# Mutating a minibinder against a PIN domain-containing protein

The target is a PIN domain-containing protein from Chloroflexota.

Target sequence: MNDRPPIFVDTGPWIGLMDPRDQWRNDAEREMATLNQQGRILVTTNWVLAEAYTGLVDRISRAAIARLRAMVYESSLIKVVRIDEFIEIAAWRKFLRYDDKDVSMTDCTSFAVMEQFGLNMAFTFDEHFRQVGFLALPQIDQE

Starting binder sequence: GMTDEELEEAMKKTLKEIAKAEKFIEEEAEVLAKLEGEGDEDEAKISRFLISFAKNEVPALIRRFRELLRAYLRQRRRRRR

The predicted pose of the binder on its target:
């Protein structure tokens, strides 16, 4: 039917969507509005969400973080992939392989999920996604 | 494809998803009203985003329910023959 490919959502966008003072707030809001208008399915992971909650803990209330979690897990438009043993092992190999980059273990689990699900596009503000060969949204070179 | 029973189950699931989205919106609207009354504009902005996201999925779920209902009714008509 009208199934466009899912978009992987990284930590930065979750933080930007929730913290009104975040440097990427405006970019995150614009991109999410576009993805919503397009009816896109979003994919993220429990590890990405844990990073987002931690990054938000001193920026917004715990009640707001809990409501984000409720929205994400209750949404029919968001799939939360749990990092299982197989994904973790694949990510660990990537983590060791990327010893010349400053990638986190969480990034590596995201890359492994994207490979397993055949996703080539991420909503992210982290240059590492492009560096390892994924496309990134927002797709903005300004003007 | 789908059997009558599978279509019935998918319709029930979709109705539950709609009810869940609507309940979230209602509860968050109460949170928003409280935040606005307190003048907490930063938290109100968060609540508005959460409401907006949940509202965006309701039309899609309603369309899915209508499609399932049409398939179910068409399939039952064929079986009565």
């Amino acid at each position: 039917m009208n199934d466009r490919p899912p978009i992987f959502v990284d930590t930065g966008p979750w933080i930007g969507l929730m913290d009104p003072r975040d440097q990427w707030r405006n970019d995150a809001e614009r991109e999410m509005a576009t993805l919503n208008q397009q009816g896109r399915i979003l994919v993220t992971t429990n590890w990405v969400l844990a990073e987002a909650y931690t990054g938000l803990v001193d920026r917004i209330s715990r009640a707001a973080i809990a409501r984000l979690r409720a929205m994400v897990y209750e949404s029919s438009l968001i799939k939360v992939v749990r990092i299982d043993e197989f994904i973790e092992i694949a990510a660990w190999r990537k983590f060791l392989r990327y010893d010349d980059k400053d990638v986190s273990m969480t990034d590596c689990t995201s890359f492994a999920v994207m490979e397993q699900f055949g996703l080539n596009m991420a909503f992210t503000f982290d240059e590492h996604f492009r560096q390892v060969g994924f496309l990134a949204l927002p797709q903005i070179d300004q003007e | 494809g789908m059997t009558d029973e599978e279509l019935e189950e998918a319709m029930k699931k979709t109705l539950k998803e709609i009810a869940k989205a609507e309940k979230f919106i209602e509860e968050e609207a109460e949170v928003l009203a409280k935040l606005e009354g307190e003048g907490d504009e930063d938290e109100a902005k968060i609540s508005r985003f959460l409401i907006s996201f949940a509202k965006n999925e309701v039309p899609a779920l309603i369309r899915r329910f209508r499609e399932l209902l049409r398939a179910y009714l068409r399939q039952r008509r064929r079986r009565r023959r």

All structures and binding outcomes here are computed predictions, and none has been measured.

## Trial 1: E to S at position 17, E to Q at 28, L to E at 35, L to D at 50

Predicted affinity for this binder variant falls sharply against the parent sequence, here the starting design. No reliable pose emerges. In the parent, binder L50 lies against target M18, R67 and M71, and binder E28 forms a salt bridge with target R67. Burying a charge and neutralizing that bridge are both plausible costs.

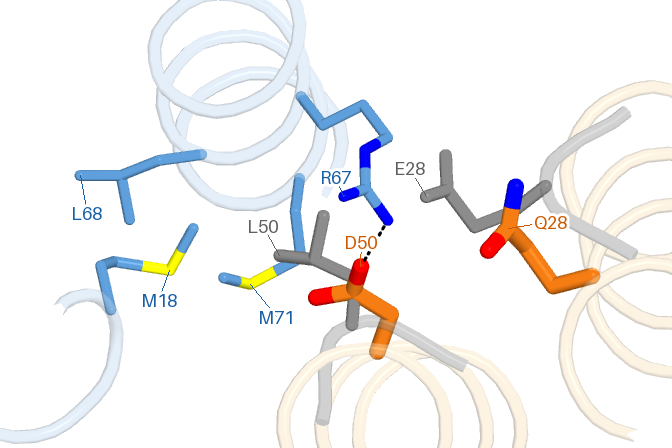
L to D at 50 and E to Q at 28 near target M18, R67 and M71, with old side chains gray, new ones orange and target residues blue. Here and below, any dashes link polar atoms that lie close in one sampled model; the text counts only contacts that most of the models share.

## Trial 2: F to D at position 49, F to Y at 53

Carrying these mutations, the modelled complex appears less stable than the parent's. Binder F49 covers target L17, M18 and M71; D49 instead pairs with target R25 but sits near the like-charged E29. Binder position 53 also shifts, losing target M32, N36, L42 and I78. The new salt bridge probably cannot repay the lost packing.

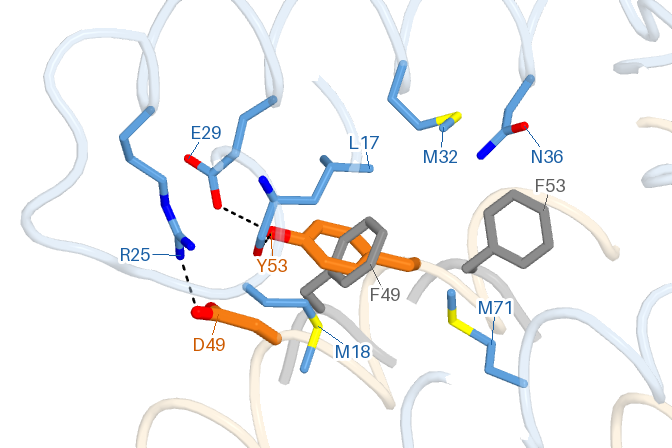
F to D at 49 and F to Y at 53 near target L17, M18, R25 and M71.

## Trial 3: E to A at position 28, E to R at 43, I to V at 46, L to H at 50

The expected effect on affinity is strongly detrimental, and the binder cannot be placed with confidence. The mutations remove the salt bridge to target R67, replace the glutamate that hydrogen-bonds to target S61, and make two hydrophobic contacts with target M18 smaller or more polar. Their costs cannot be separated.

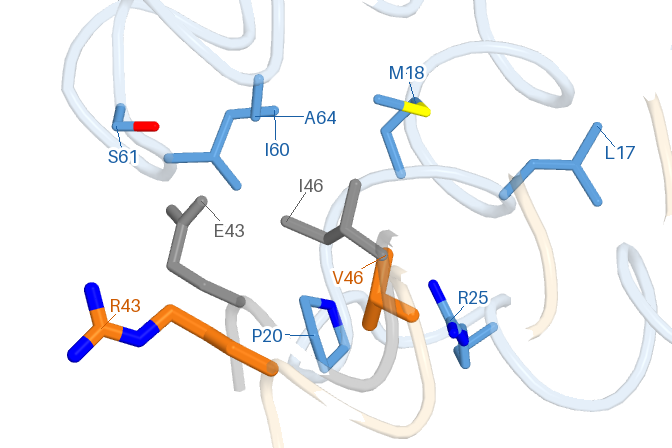
E to R at 43 and I to V at 46, overlaid on the parent's pose near target M18, P20 and S61.

## Trial 4: E to K at position 22, S to A at 47, F to Y at 53

This variant is predicted to bind more tightly and becomes the parent sequence. Binder Y53 keeps most of phenylalanine's packing, on target M32, N36, M71 and I78, and adds a hydrogen bond to target S75. Binder K22 makes no lasting contact, and A47 only grazes target R67.

The hydroxyl is an attractive explanation, though it is not tested alone. The same tyrosine misses this bond in trial 2, so its value may depend on its neighbours.

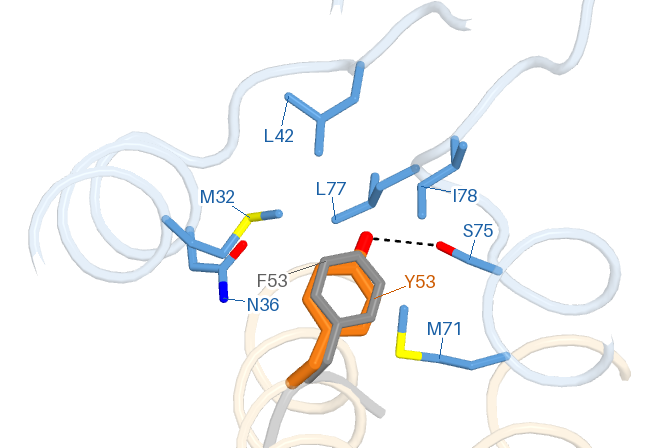
F to Y at 53 near target M32, N36, M71, S75 and I78.

## Trial 5: F to E at position 24, D to S at 42, F to L at 49

Computed binding strength is far below the parent's, with no dependable pose. Binder F24 rests on target A70 and M71, a poor setting for a carboxylate. Serine cannot replace binder D42's salt bridge to target R21, and leucine offers target L17 and M18 less surface. Any of these could contribute.

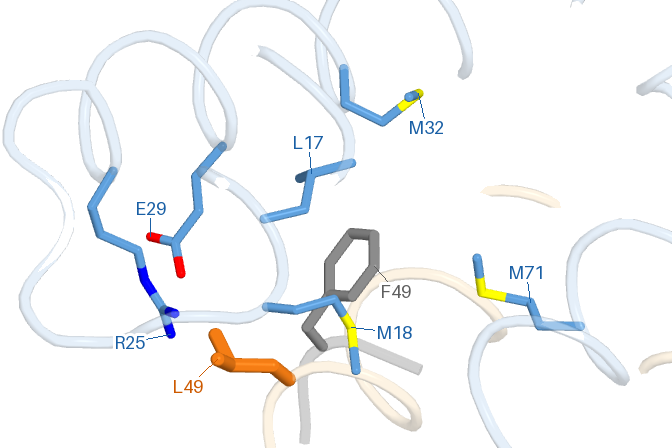
F to L at 49 near target L17, M18 and M71.

## Trial 6: V to D at position 31, R to A at 70, R to G at 80

These mutations greatly weaken predicted affinity. Neither binder arginine has a steady target contact. Binder V31 packs against target R67, whereas D31 hardly reaches it and forms no salt bridge. Arginine has a nonpolar stem as well as a charged tip, and valine may suit that stem better.

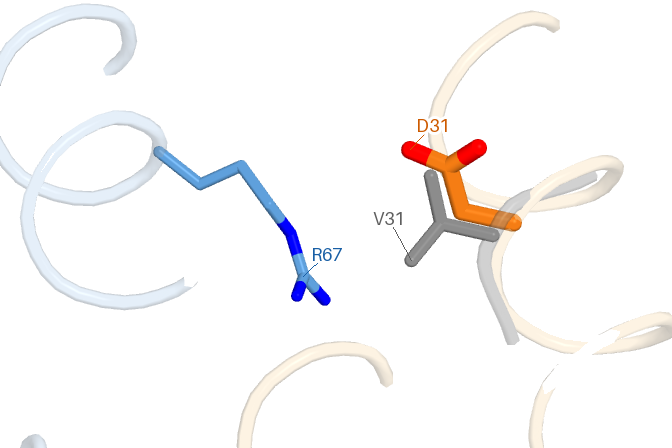
V to D at 31 beside target R67.

## Trial 7: D to S at position 42, I to P at 46

Predicted affinity goes down. The salt bridge to target R21 disappears. Binder I46 touches target M18, P20, I60 and A64, while proline retains only M18 and may also distort the second helix. Extra packing by binder E43 and L50 apparently does not compensate.

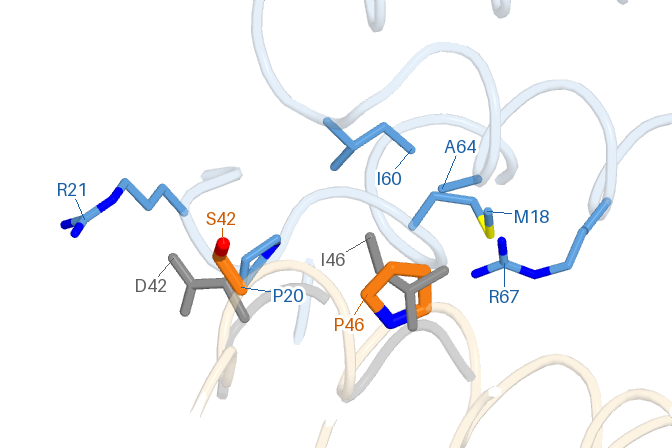
D to S at 42 and I to P at 46 near target M18, P20, R21 and I60.

## Trial 8: K to A at position 45, A to G at 54

With these mutations, the modelled complex appears more stable, and both pass into the parent sequence. Alanine at binder position 45 still packs on target P20, and position 54 remains out of steady contact. Removing a positive charge near target R25 may help. The contacts leave the gain unexplained, however: binder E57 even loses a hydrogen bond to the backbone of target L77.

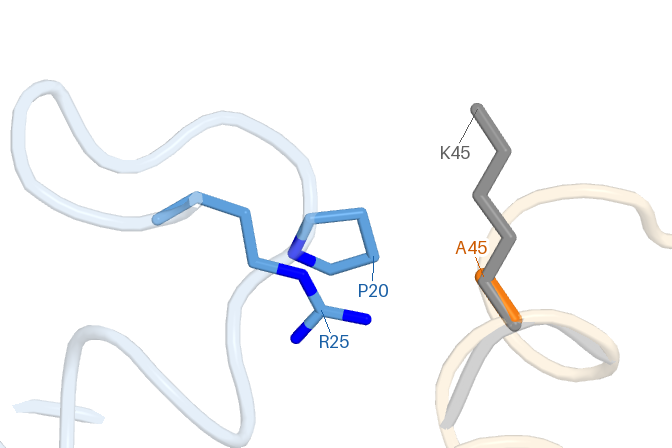
K to A at 45 near target P20 and R25.

## Trial 9: K to E at position 20, F to L at 24, L to M at 35

The expected effect on affinity is detrimental. Binder K20 lies against target E74, but glutamate loses that contact, perhaps through repulsion. Binder position 24 moves from target M71 to E74, and binder E28, V31 and position 35 lose packing or light contact with target R67. The first helix seems less well seated, despite a new salt bridge from binder E43 to that arginine.

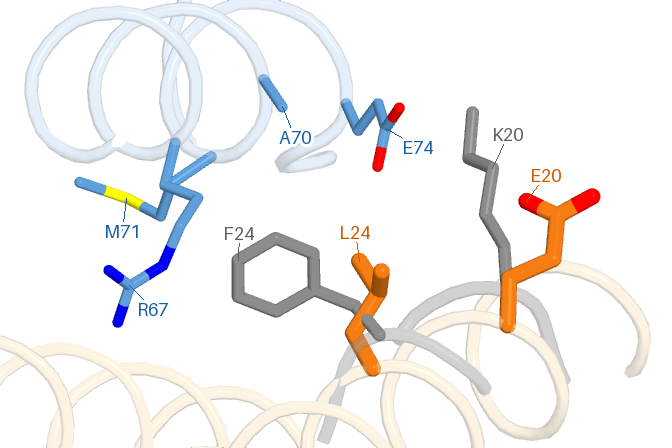
K to E at 20 and F to L at 24 near target M71 and E74.

## Trial 10: K to A at position 12, I to V at 51, P to K at 59, R to S at 79

This variant is expected to bind more tightly and becomes the parent sequence. None of the four positions holds a steady target contact before or after, but binder R63 gains a hydrogen bond to the backbone of target N36. Replacing binder P59 may regularize the second helix and reposition R63, although no variant isolates this.

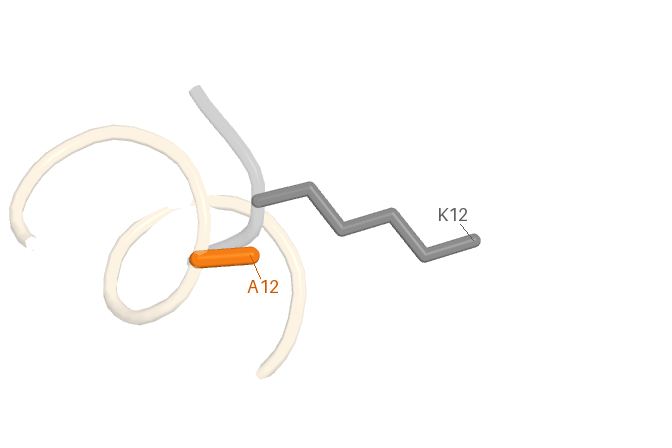
K to A at 12, with no target residue close enough to draw.

## Trial 11: E to L at position 8, L to A at 35

Predicted binding strength is about level with the parent's, and the parent stays. Binder position 8 has no steady contact, and L35 only brushes target R67. Binder E43 trades its hydrogen bonds to target S61 for a salt bridge with target R67, while binder E28 loses packing there. These changes may offset one another.

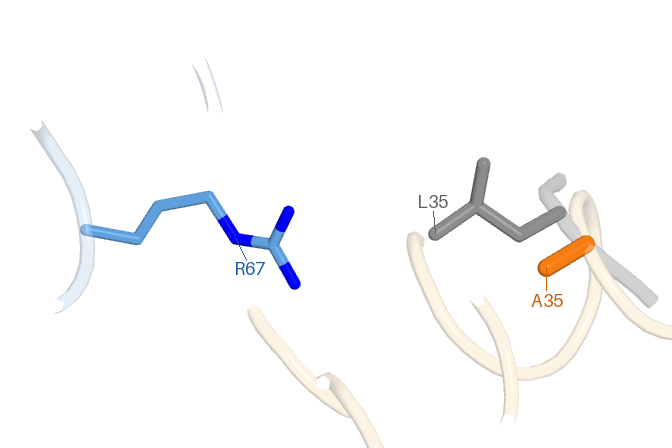
L to A at 35 near target R67.

## Trial 12: F to I at position 24, A to T at 45, E to L at 57, R to Q at 63

These mutations severely weaken predicted affinity and leave the pose uncertain. Leucine cannot reproduce binder E57's hydrogen bonds to target S75 and the S76 backbone. Glutamine may fall short of the target N36 and Q37 backbone that binder R63 reaches. The other mutations alter side chains resting on target M71 and P20, so no single cause stands out.

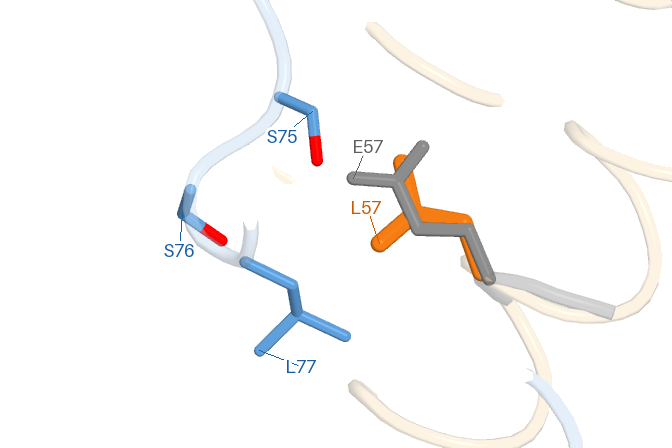
E to L at 57 near target S75, S76 and L77.

## Trial 13: D to L at position 4, K to R at 16, R to A at 70

Predicted affinity stays about the same, so the parent is kept. None of these positions steadily touches the target, and losing binder R63's bond to target N36 has little apparent cost. Alanine at 70 is tolerated here, which points toward the other mutations in trial 6.

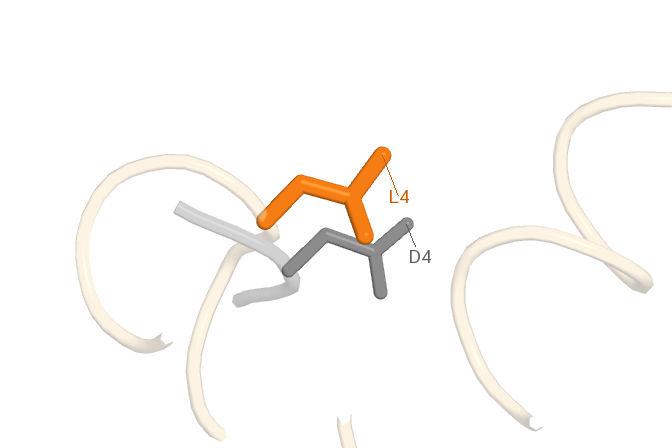
D to L at 4, with no target residue close enough to draw.

## Trial 14: K to M at position 20, E to A at 28, E to R at 43, L to Y at 50

Carrying these mutations, the modelled complex appears far less stable, with no trustworthy pose. As in trial 3, the glutamates serving target R67 and S61 are gone, and the charge beside target E74 goes too. Tyrosine may also be too bulky for leucine's place among target M18, R67 and M71.

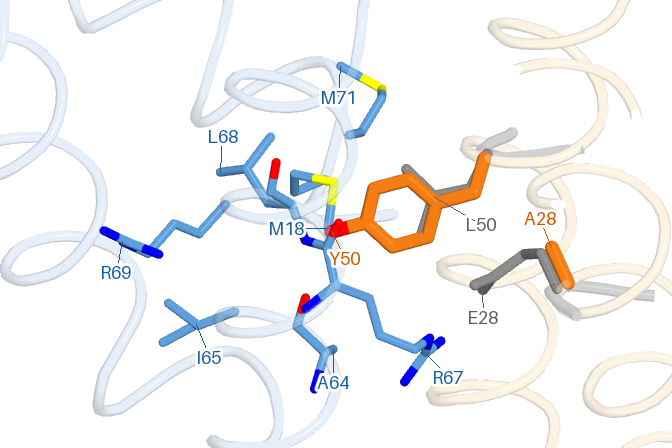
L to Y at 50 and E to A at 28, overlaid on the parent's pose near target M18, R67 and M71.

## Trial 15: V to T at position 31, E to D at 43, Y to L at 53

The expected effect on affinity is strongly detrimental. Binder T31 still packs on target R67, and D43 still bonds to target S61, though not its backbone. Binder L53 keeps only target M71, losing tyrosine's broad packing and its bond to target S75. That loss is the likeliest cause, although binder A45 and I46 also leave target P20.

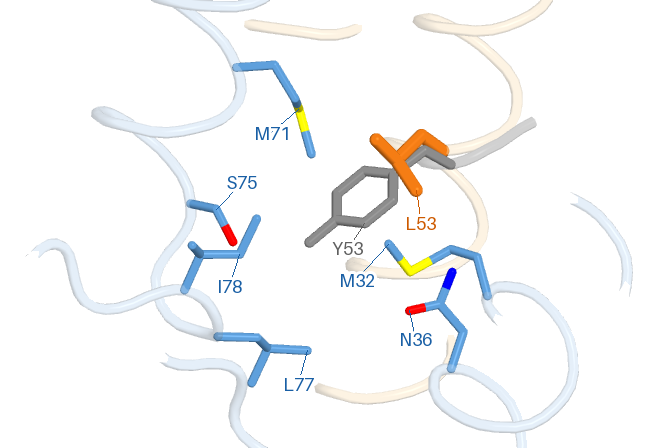
Y to L at 53 near target M32, M71, S75 and I78.

## Trial 16: Y to T at position 53, L to Y at 61, R to F at 63, E to D at 67

This variant is predicted to bind far less tightly, and its placement is unresolved. Threonine is probably too short to fill binder Y53's site, and phenylalanine cannot donate binder R63's hydrogen bonds. Binder L61 and E67 make only glancing contacts in the parent.

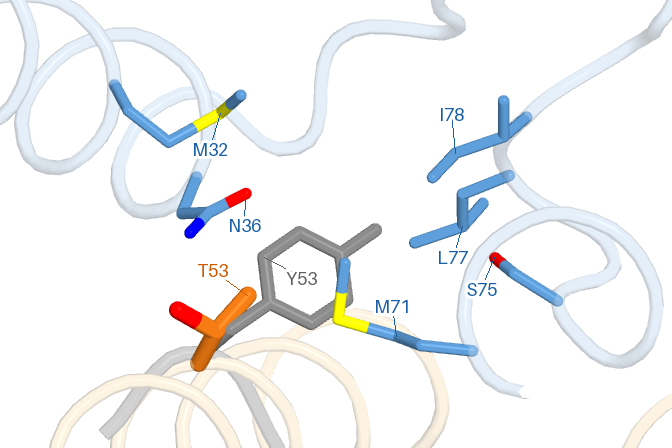
Y to T at 53 near target M32, N36, M71 and S75.

## The final design

The best design comes from trial 10 and retains the mutations of trials 4 and 8. It is predicted to bind far better than the starting design, with a confidently modelled interface.

Final binder sequence: GMTDEELEEAMAKTLKEIAKAKKFIEEEAEVLAKLEGEGDEDEAAIARFLVSYGKNEVKALIRRFRELLRAYLRQRRRSRR

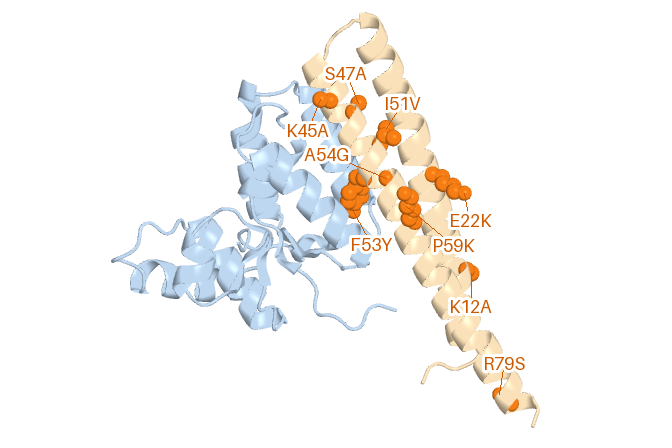
The final complex, with the target pale blue, the binder pale orange and side chains that differ from the start as orange spheres.

## What this target wants from a binder

The predictions favor a hydrophobic centre: binder F24, I46, F49 and L50, which together cover target L17, M18, P20, A64 and M71. Beside it, they favor an aromatic at binder position 53, with tyrosine adding a hydrogen bond to target S75.

Around this centre, the favored designs keep binder E28 and nonpolar V31 against target R67, and pair binder D42 with target R21, E43 with S61, E57 with S75 and S76, and K20 with E74. Alanine suits binder position 45, and binder R63 reaches the backbone of target N36 and Q37.

The predictions argue against charged or smaller residues in the centre, proline at binder position 46, and stripping away several polar contacts at once. Because every trial combines mutations, each single-position preference remains an inference.